Target, a site-specific integrase from an unclassified Colwellia (possibly a single domain of it): MNISTHFDPALRQRINEDMSLRKLATKTQISYIRAINRLCEYLQHSPENITHEELREFQLFLVNDGSSGTTINSMISGLKFLYQTTLDKPQTVSKLSYIPVARNLPIVLA

Starting nanobody, numbered sequentially along the chain: QVQLVESGGGVVQPGRSLRLSCAASGSVSSIKTMGWYRQAPGKQRELVASIKVLLGTTNYADSVKGRFTISRDNSKNTMYLQMNSLKPEDTAVYYCYAKVVRLDPFGDIESYDYWGQGTQVTVSS

Here is the predicted structure of the unmutated complex.
Amino acid sequence: MNISTHFDPALRQRINEDMSLRKLATKTQISYIRAINRLCEYLQHSPENITHEELREFQLFLVNDGSSGTTINSMISGLKFLYQTTLDKPQTVSKLSYIPVARNLPIVLA
Amino acid sequence: QVQLVESGGGVVQPGRSLRLSCAASGSVSSIKTMGWYRQAPGKQRELVASIKVLLGTTNYADSVKGRFTISRDNSKNTMYLQMNSLKPEDTAVYYCYAKVVRLDPFGDIESYDYWGQGTQVTVSS
Repeated sequence: MNISTHFDPALRQRINEDMSLRKLATKTQISYIRAINRLCEYLQHSPENITHEELREFQLFLVNDGSSGTTINSMISGLKFLYQTTLDKPQTVSKLSYIPVARNLPIVLA
Repeated sequence: QVQLVESGGGVVQPGRSLRLSCAASGSVSSIKTMGWYRQAPGKQRELVASIKVLLGTTNYADSVKGRFTISRDNSKNTMYLQMNSLKPEDTAVYYCYAKVVRLDPFGDIESYDYWGQGTQVTVSS
């Protein structure tokens, strides 16, 4: 995983500390850092300065690129952790909702 | 592998209008942003206007706000720049620009920049 130049090392350390204090599983910690890193690279600026429209655009990008609902929701969890826990900015993600995950996939027409 | 073809440049008098077009072809489904840059003689290339494909959000340089309008035809992968109230300082080569963003097989962000060849806009009496 290439770390985005927009993912500030000090912020990354704060996130790591917050995850350790909460005893998050190693796989969860890796998943959250990947989600935040992808957001930083997508934004091309610090995630601390994100707008609601940018966050909405990122979610749409993941859907349109073909990511599964499960994959997208895992990344949303990492983003919620960043803003709610580390940055103490819960309003930033107040409208960031999980995407419904289909239990019965439709038959793909030929 | 996106190809960009500009059209609509020319020589016009101050106060007149021009409409630039940029047709995108190739792997266009991954275009995140399209826009127009310009470069006047002896100056650096500068952003004029951009439009985000997914949400339609526009951004304009302060020097063109209220005079220029960027738009996109969703069905034709074609972007337009309507340039009204043209001034001599708008004289430049105008370049179509596209940024492609997608995920690689490992889930990392890939981005690529594509440029057109440019079209000359000259505003003089």

Every structure and binding outcome here is computed, not measured.

## Variant 1: K32V and K52H

What happens when two of the binder's lysines are replaced together? K32 in CDR1 rests against target Y42, while K52 in CDR2 lies along target E57 and forms a salt bridge with it.

The variant is predicted to bind far worse than the starting nanobody, which remains the working design. It has no reliable placement on the target, so its contacts cannot be read. Valine is much shorter than lysine and histidine is mostly uncharged, so either mutation could be responsible.

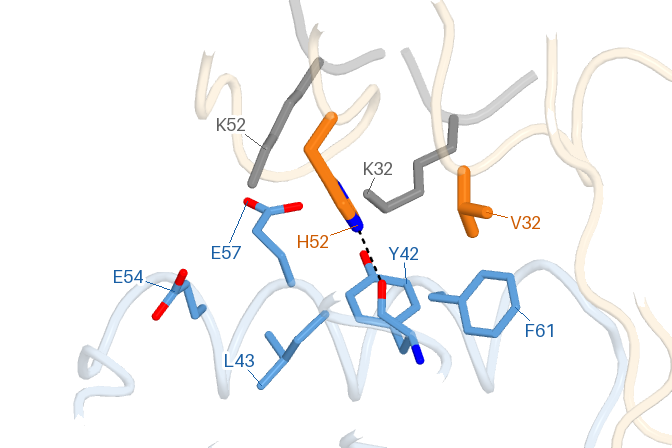
K32V and K52H near target Y42, E54 and E57, with old side chains in gray, new ones in orange and target residues in blue. Here and below, any dashes link polar atoms that lie close in one sampled model; some don't hold up in repeat predictions, and the text doesn't count them.

## Variant 2: K52L and R102T

How does the binder fare with leucine at 52 and threonine at 102? K52 pairs with target E57, and R102 in CDR3 only grazes target F61 and D65.

Predicted binding is worse, with no dependable pose. Leucine cannot form a salt bridge, and the pair removes positive charge facing an acidic surface. That may explain the loss, though the two effects cannot be separated.

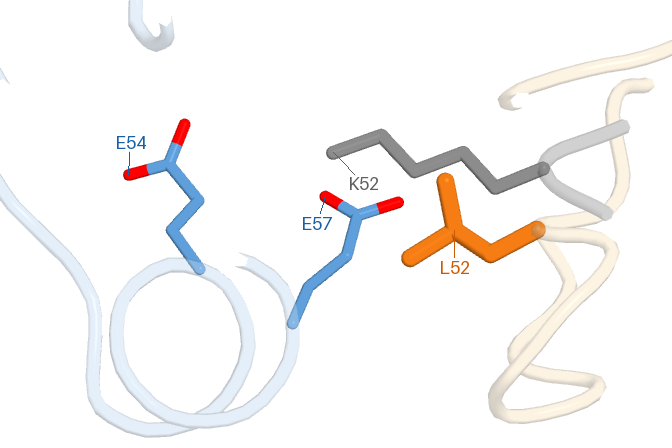
K52L with target E54 and E57.

## Variant 3: R102I

What does changing binder R102 alone do? Isoleucine replaces an arginine that just brushes target F61 and D65.

This variant is also predicted to bind worse, and its placement is uncertain. Such faint contacts do not explain the result. Arginine may offer a general attraction to the acidic surface, or help CDR3 hold its shape.

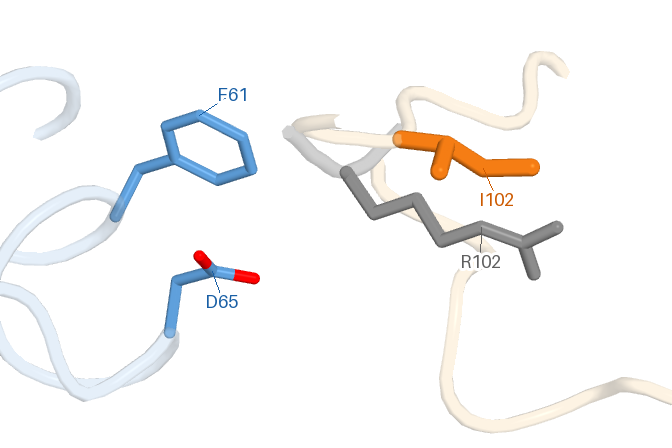
R102I with target F61 and D65.

## Variant 4: L55S

Can a small polar residue stand in for binder L55? This CDR2 leucine sits against target E57.

With serine, the nanobody is predicted to bind worse. S55 makes no lasting contact, and neighbouring binder L54 gains target E57 but loses F61. Leucine probably covers the nonpolar stem of the glutamate and helps position L54, which serine may be too short to do.

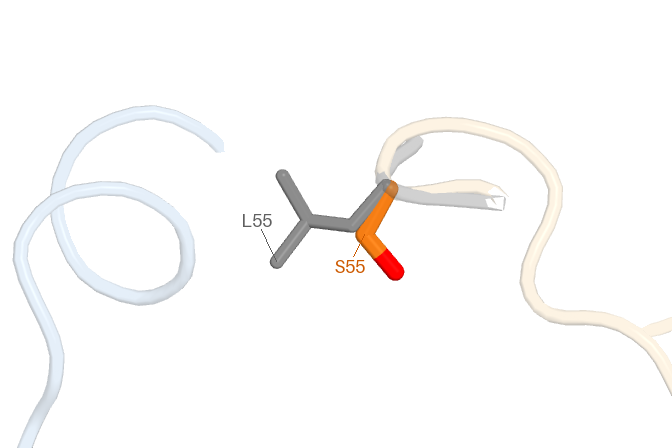
L55S, with the old binder laid onto the new pose and no target residue close enough to draw.

## Variant 5: K32R and I109L

What comes of two conservative substitutions? Binder K32 touches target Y42, and I109 in CDR3 nestles against target E41 and F61.

Together they are predicted to bind far worse, and no convincing pose emerges. Arginine keeps the charge but has a broader tip, while leucine keeps the size but branches at a different point. Shape may therefore matter at one or both sites.

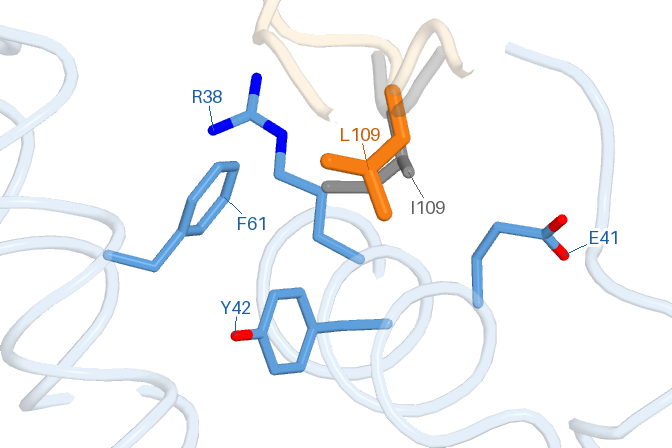
I109L with target R38, E41, Y42 and F61.

## Variant 6: L54G

What if binder position 54 has no side chain? The leucine there, in CDR2, lies against target L60 and F61.

The prediction is for far worse binding, without a trustworthy pose. Glycine probably leaves these hydrophobic target residues uncovered, and it may also loosen the loop.

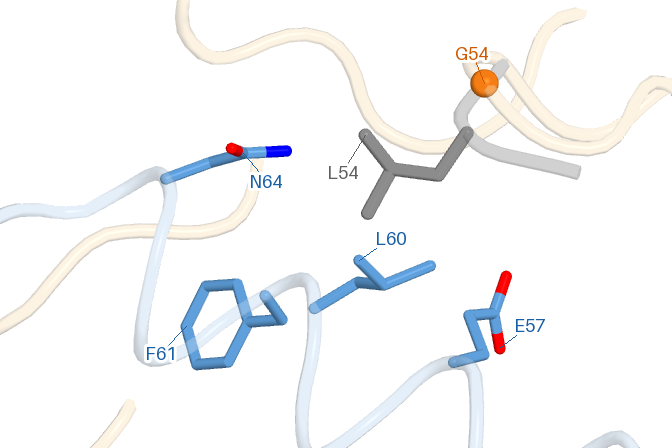
L54G near target E57, L60, F61 and N64, with the variant laid onto the earlier design's pose.

## Variant 7: L55H

Does histidine suit binder position 55, where leucine contacts target E57?

It is predicted to bind far worse, and the binder cannot be placed with confidence. Histidine has more bulk than serine, but its flat, polar ring may be a poor substitute for leucine's nonpolar surface.

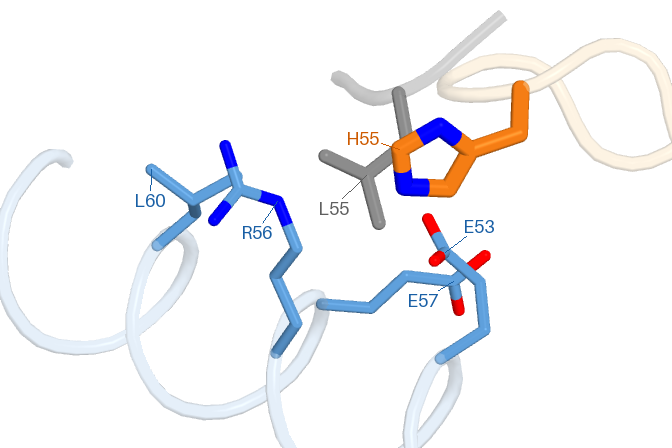
L55H with target E53, R56, E57 and L60.

## Variant 8: K52H and G107W

What follows from histidine at 52 combined with tryptophan at 107? Binder K52 forms a salt bridge with target E57, and G107 in CDR3 hydrogen-bonds through its backbone to target R38.

Predicted binding becomes far worse, and the pose is unreliable. Histidine may weaken the charge pairing, while tryptophan could crowd the site or distort a turn that needs glycine. Neither is tested alone.

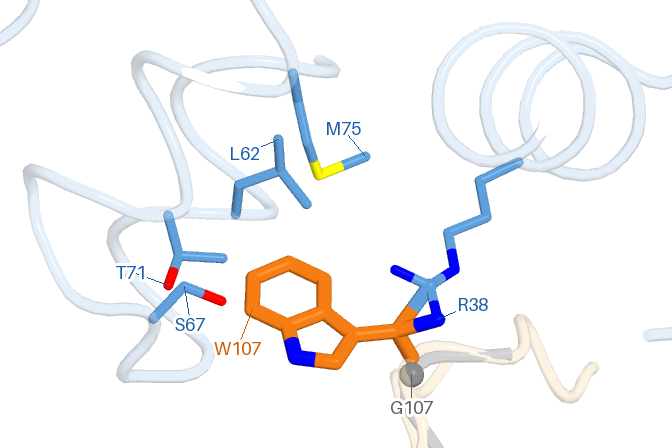
G107W with target R38, L62, S67, T71 and M75.

## Variant 9: K32F and R102G

How do an aromatic ring at 32 and glycine at 102 behave together? Binder K32 leans on target Y42, and R102 has only glancing contact with target F61 and D65.

The pair is predicted to bind far worse, with no settled placement. Phenylalanine could in principle stack on a tyrosine, but nothing here shows that it does. Losing R102 is already costly in variant 3, so K32F cannot be singled out.

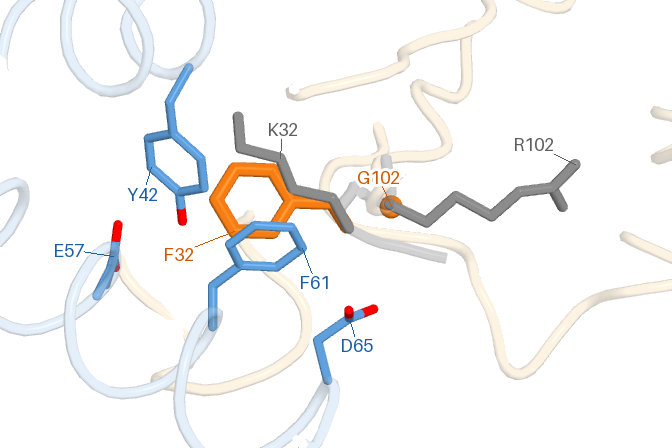
K32F and R102G with target Y42, E57, F61 and D65.

## Variant 10: L103P

What does proline do at binder position 103? The CDR3 leucine it replaces meets target F61 and D65.

This nanobody is predicted to bind far worse and lacks a credible pose. Proline has less reach and restricts the backbone, so it may both give up packing and reshape the loop. The starting sequence is still the working design.

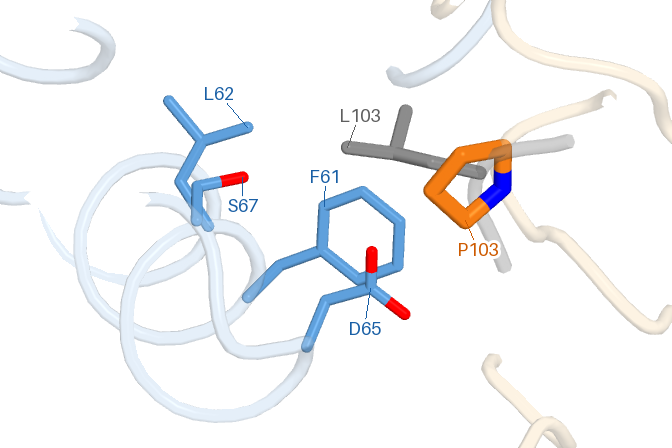
L103P with target F61, L62, D65 and S67.

## Variant 11: S111N

What changes when binder S111 becomes asparagine? This CDR3 serine has no consistent contact with the target.

The variant is predicted to bind better and becomes the working design. N111 hydrogen-bonds to the backbone of target E41. Elsewhere, binder K32 gains a hydrogen bond to the backbone of target Y42, K52 adds a salt bridge with target E54, and L54 picks up target E57. The longer amide probably reaches a partner that serine cannot, settling the other loops as well.

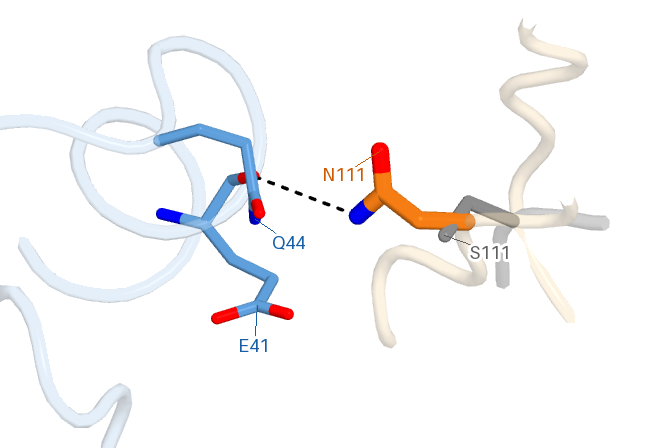
S111N with target E41 and Q44.

## Variant 12: K52R

How does arginine compare with lysine at binder position 52? In the working design, K52 forms salt bridges with target E54 and E57.

Arginine is predicted to bind better, so K52R is carried forward with S111N. R52 keeps both salt bridges and also lies against E57. Binder N111 gains contact with target Q44, although binder F106 loses a backbone hydrogen bond to target R38. Arginine's broad charged group probably spans the neighbouring glutamates more comfortably.

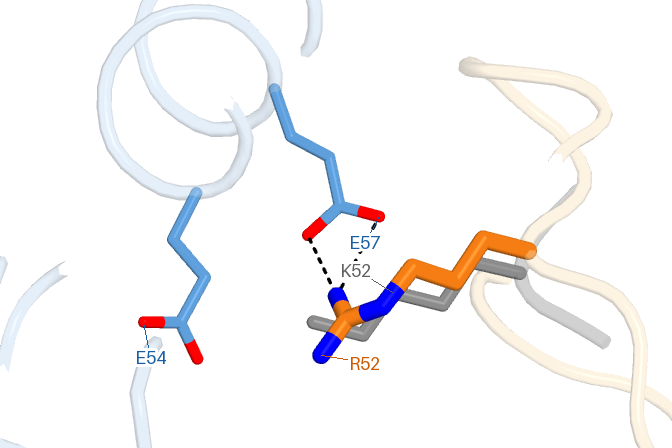
K52R with target E54 and E57.

## Variant 13: L55H

What does L55H do now that R52 and N111 are in place? Binder L55 here touches target E53, R56 and E57.

Binding is predicted to be worse, and leucine stays. H55 keeps R56 and E57 but loses E53, and binder L54 loses target F61, as it does with L55S. This suggests that leucine both fits its own site and supports its neighbour.

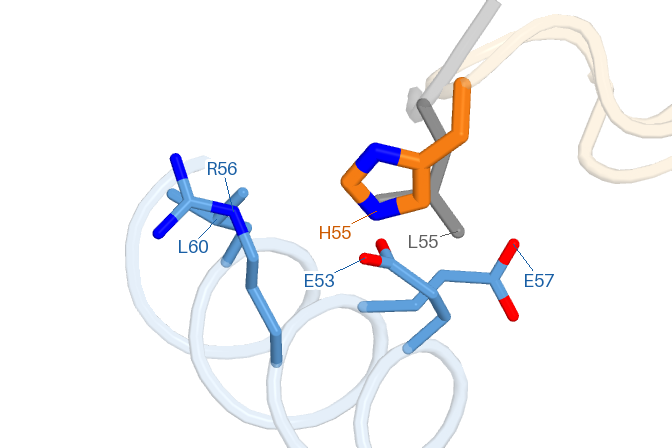
L55H with target E53, R56, E57 and L60.

## Variant 14: S30G and F106G

What is the effect of two new glycines in the binder? S30 in CDR1 makes no regular contact, and F106 in CDR3 only skims target R38.

The pair is predicted to bind better, and both mutations join the working design. G30 still has no steady contact, and G106 still only skims R38. However, binder L103 now rests on R38, and binder D108 hydrogen-bonds to target N2, including its backbone. Removing the ring may let CDR3 settle closer, but S30G could contribute too.

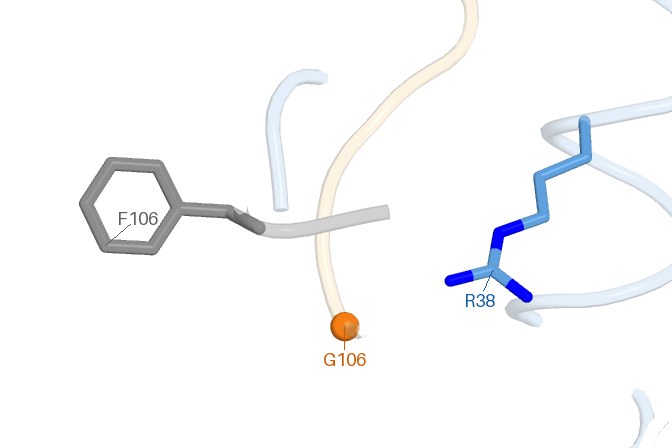
F106G with target R38.

## Variant 15: L103Y and I109Y

How do tyrosines perform at binder positions 103 and 109? L103 contacts target R38 and F61, while I109 sits among target R38, E41, Y42 and F61.

This variant is predicted to bind worse and is set aside. Y103 loses F61 and hardly meets R38, while Y109 gives up Y42 and reaches target F58 and L62. Binder D108 gains packing and a salt bridge with R38 but loses its hydrogen bond to the backbone of target N2. The binder's G107 also loses its hydrogen bond to R38, and its R52 no longer pairs with target E54. One or both rings probably shift the binder, costing more than the new contacts repay.

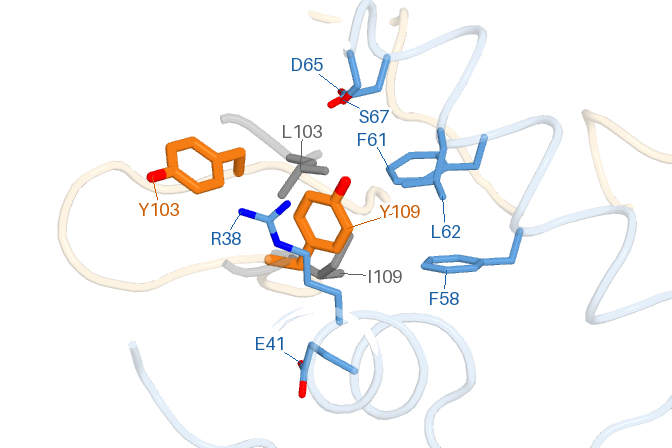
L103Y and I109Y with target R38, E41, F58, F61 and L62.

## Variant 16: E110S

What happens when binder E110, which has no stable target contact, becomes serine?

Predicted binding is about the same, so the working design keeps glutamate. S110 makes no lasting contact either, though binder I109 loses target Y42. The side chain at 110 seems to contribute little.

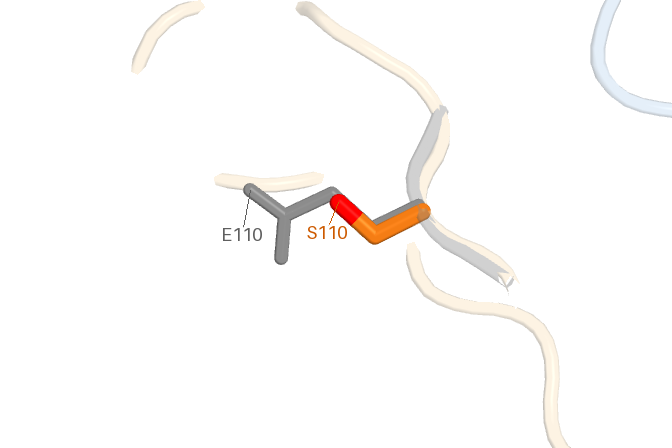
E110S, with no target residue close enough to draw.

## The final design

Variant 14 is the best overall, carrying S30G, K52R, F106G and S111N. It is predicted to bind far better than the starting nanobody, with a confidently modelled interface.

Final sequence: QVQLVESGGGVVQPGRSLRLSCAASGSVSGIKTMGWYRQAPGKQRELVASIRVLLGTTNYADSVKGRFTISRDNSKNTMYLQMNSLKPEDTAVYYCYAKVVRLDPGGDIENYDYWGQGTQVTVSS

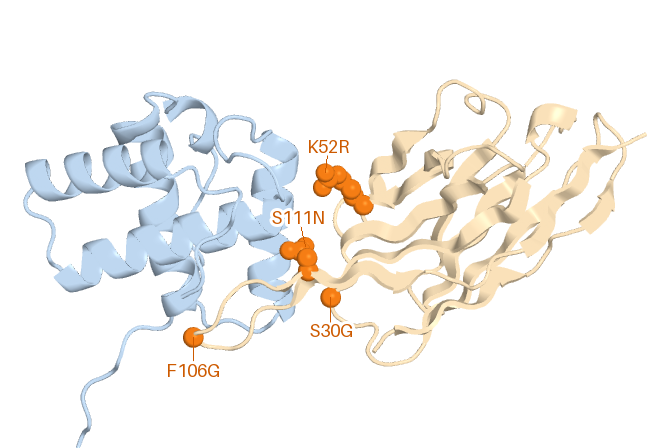
The final complex, with the target in pale blue, the binder in pale orange and the side chains that differ from the start as orange spheres.

## What this target wants

The predictions favor aliphatic side chains around target F61, supplied by binder L54, V101, L103 and I109. These also cover target L60, Y42 and R38, while binder L55 lies across target E53, R56 and E57. Target E54 and E57 are best met by a positive charge at binder 52, with arginine preferred to lysine.

Polar contacts complete the modelled interface: binder N111 bonds to the backbone of target E41, K32 to the backbone of Y42, D108 to N2, and the G107 backbone to R38. Glycines at binder 30 and 106 are favored as a pair, and 110 tolerates serine.

The predictions argue against glycine at binder 54, serine or histidine at 55, isoleucine at 102, proline at 103, and paired tyrosines at 103 and 109. Replacing K32, putting leucine or histidine at 52, or introducing W107 or L109 also looks risky, though these mutations are tested only in combination.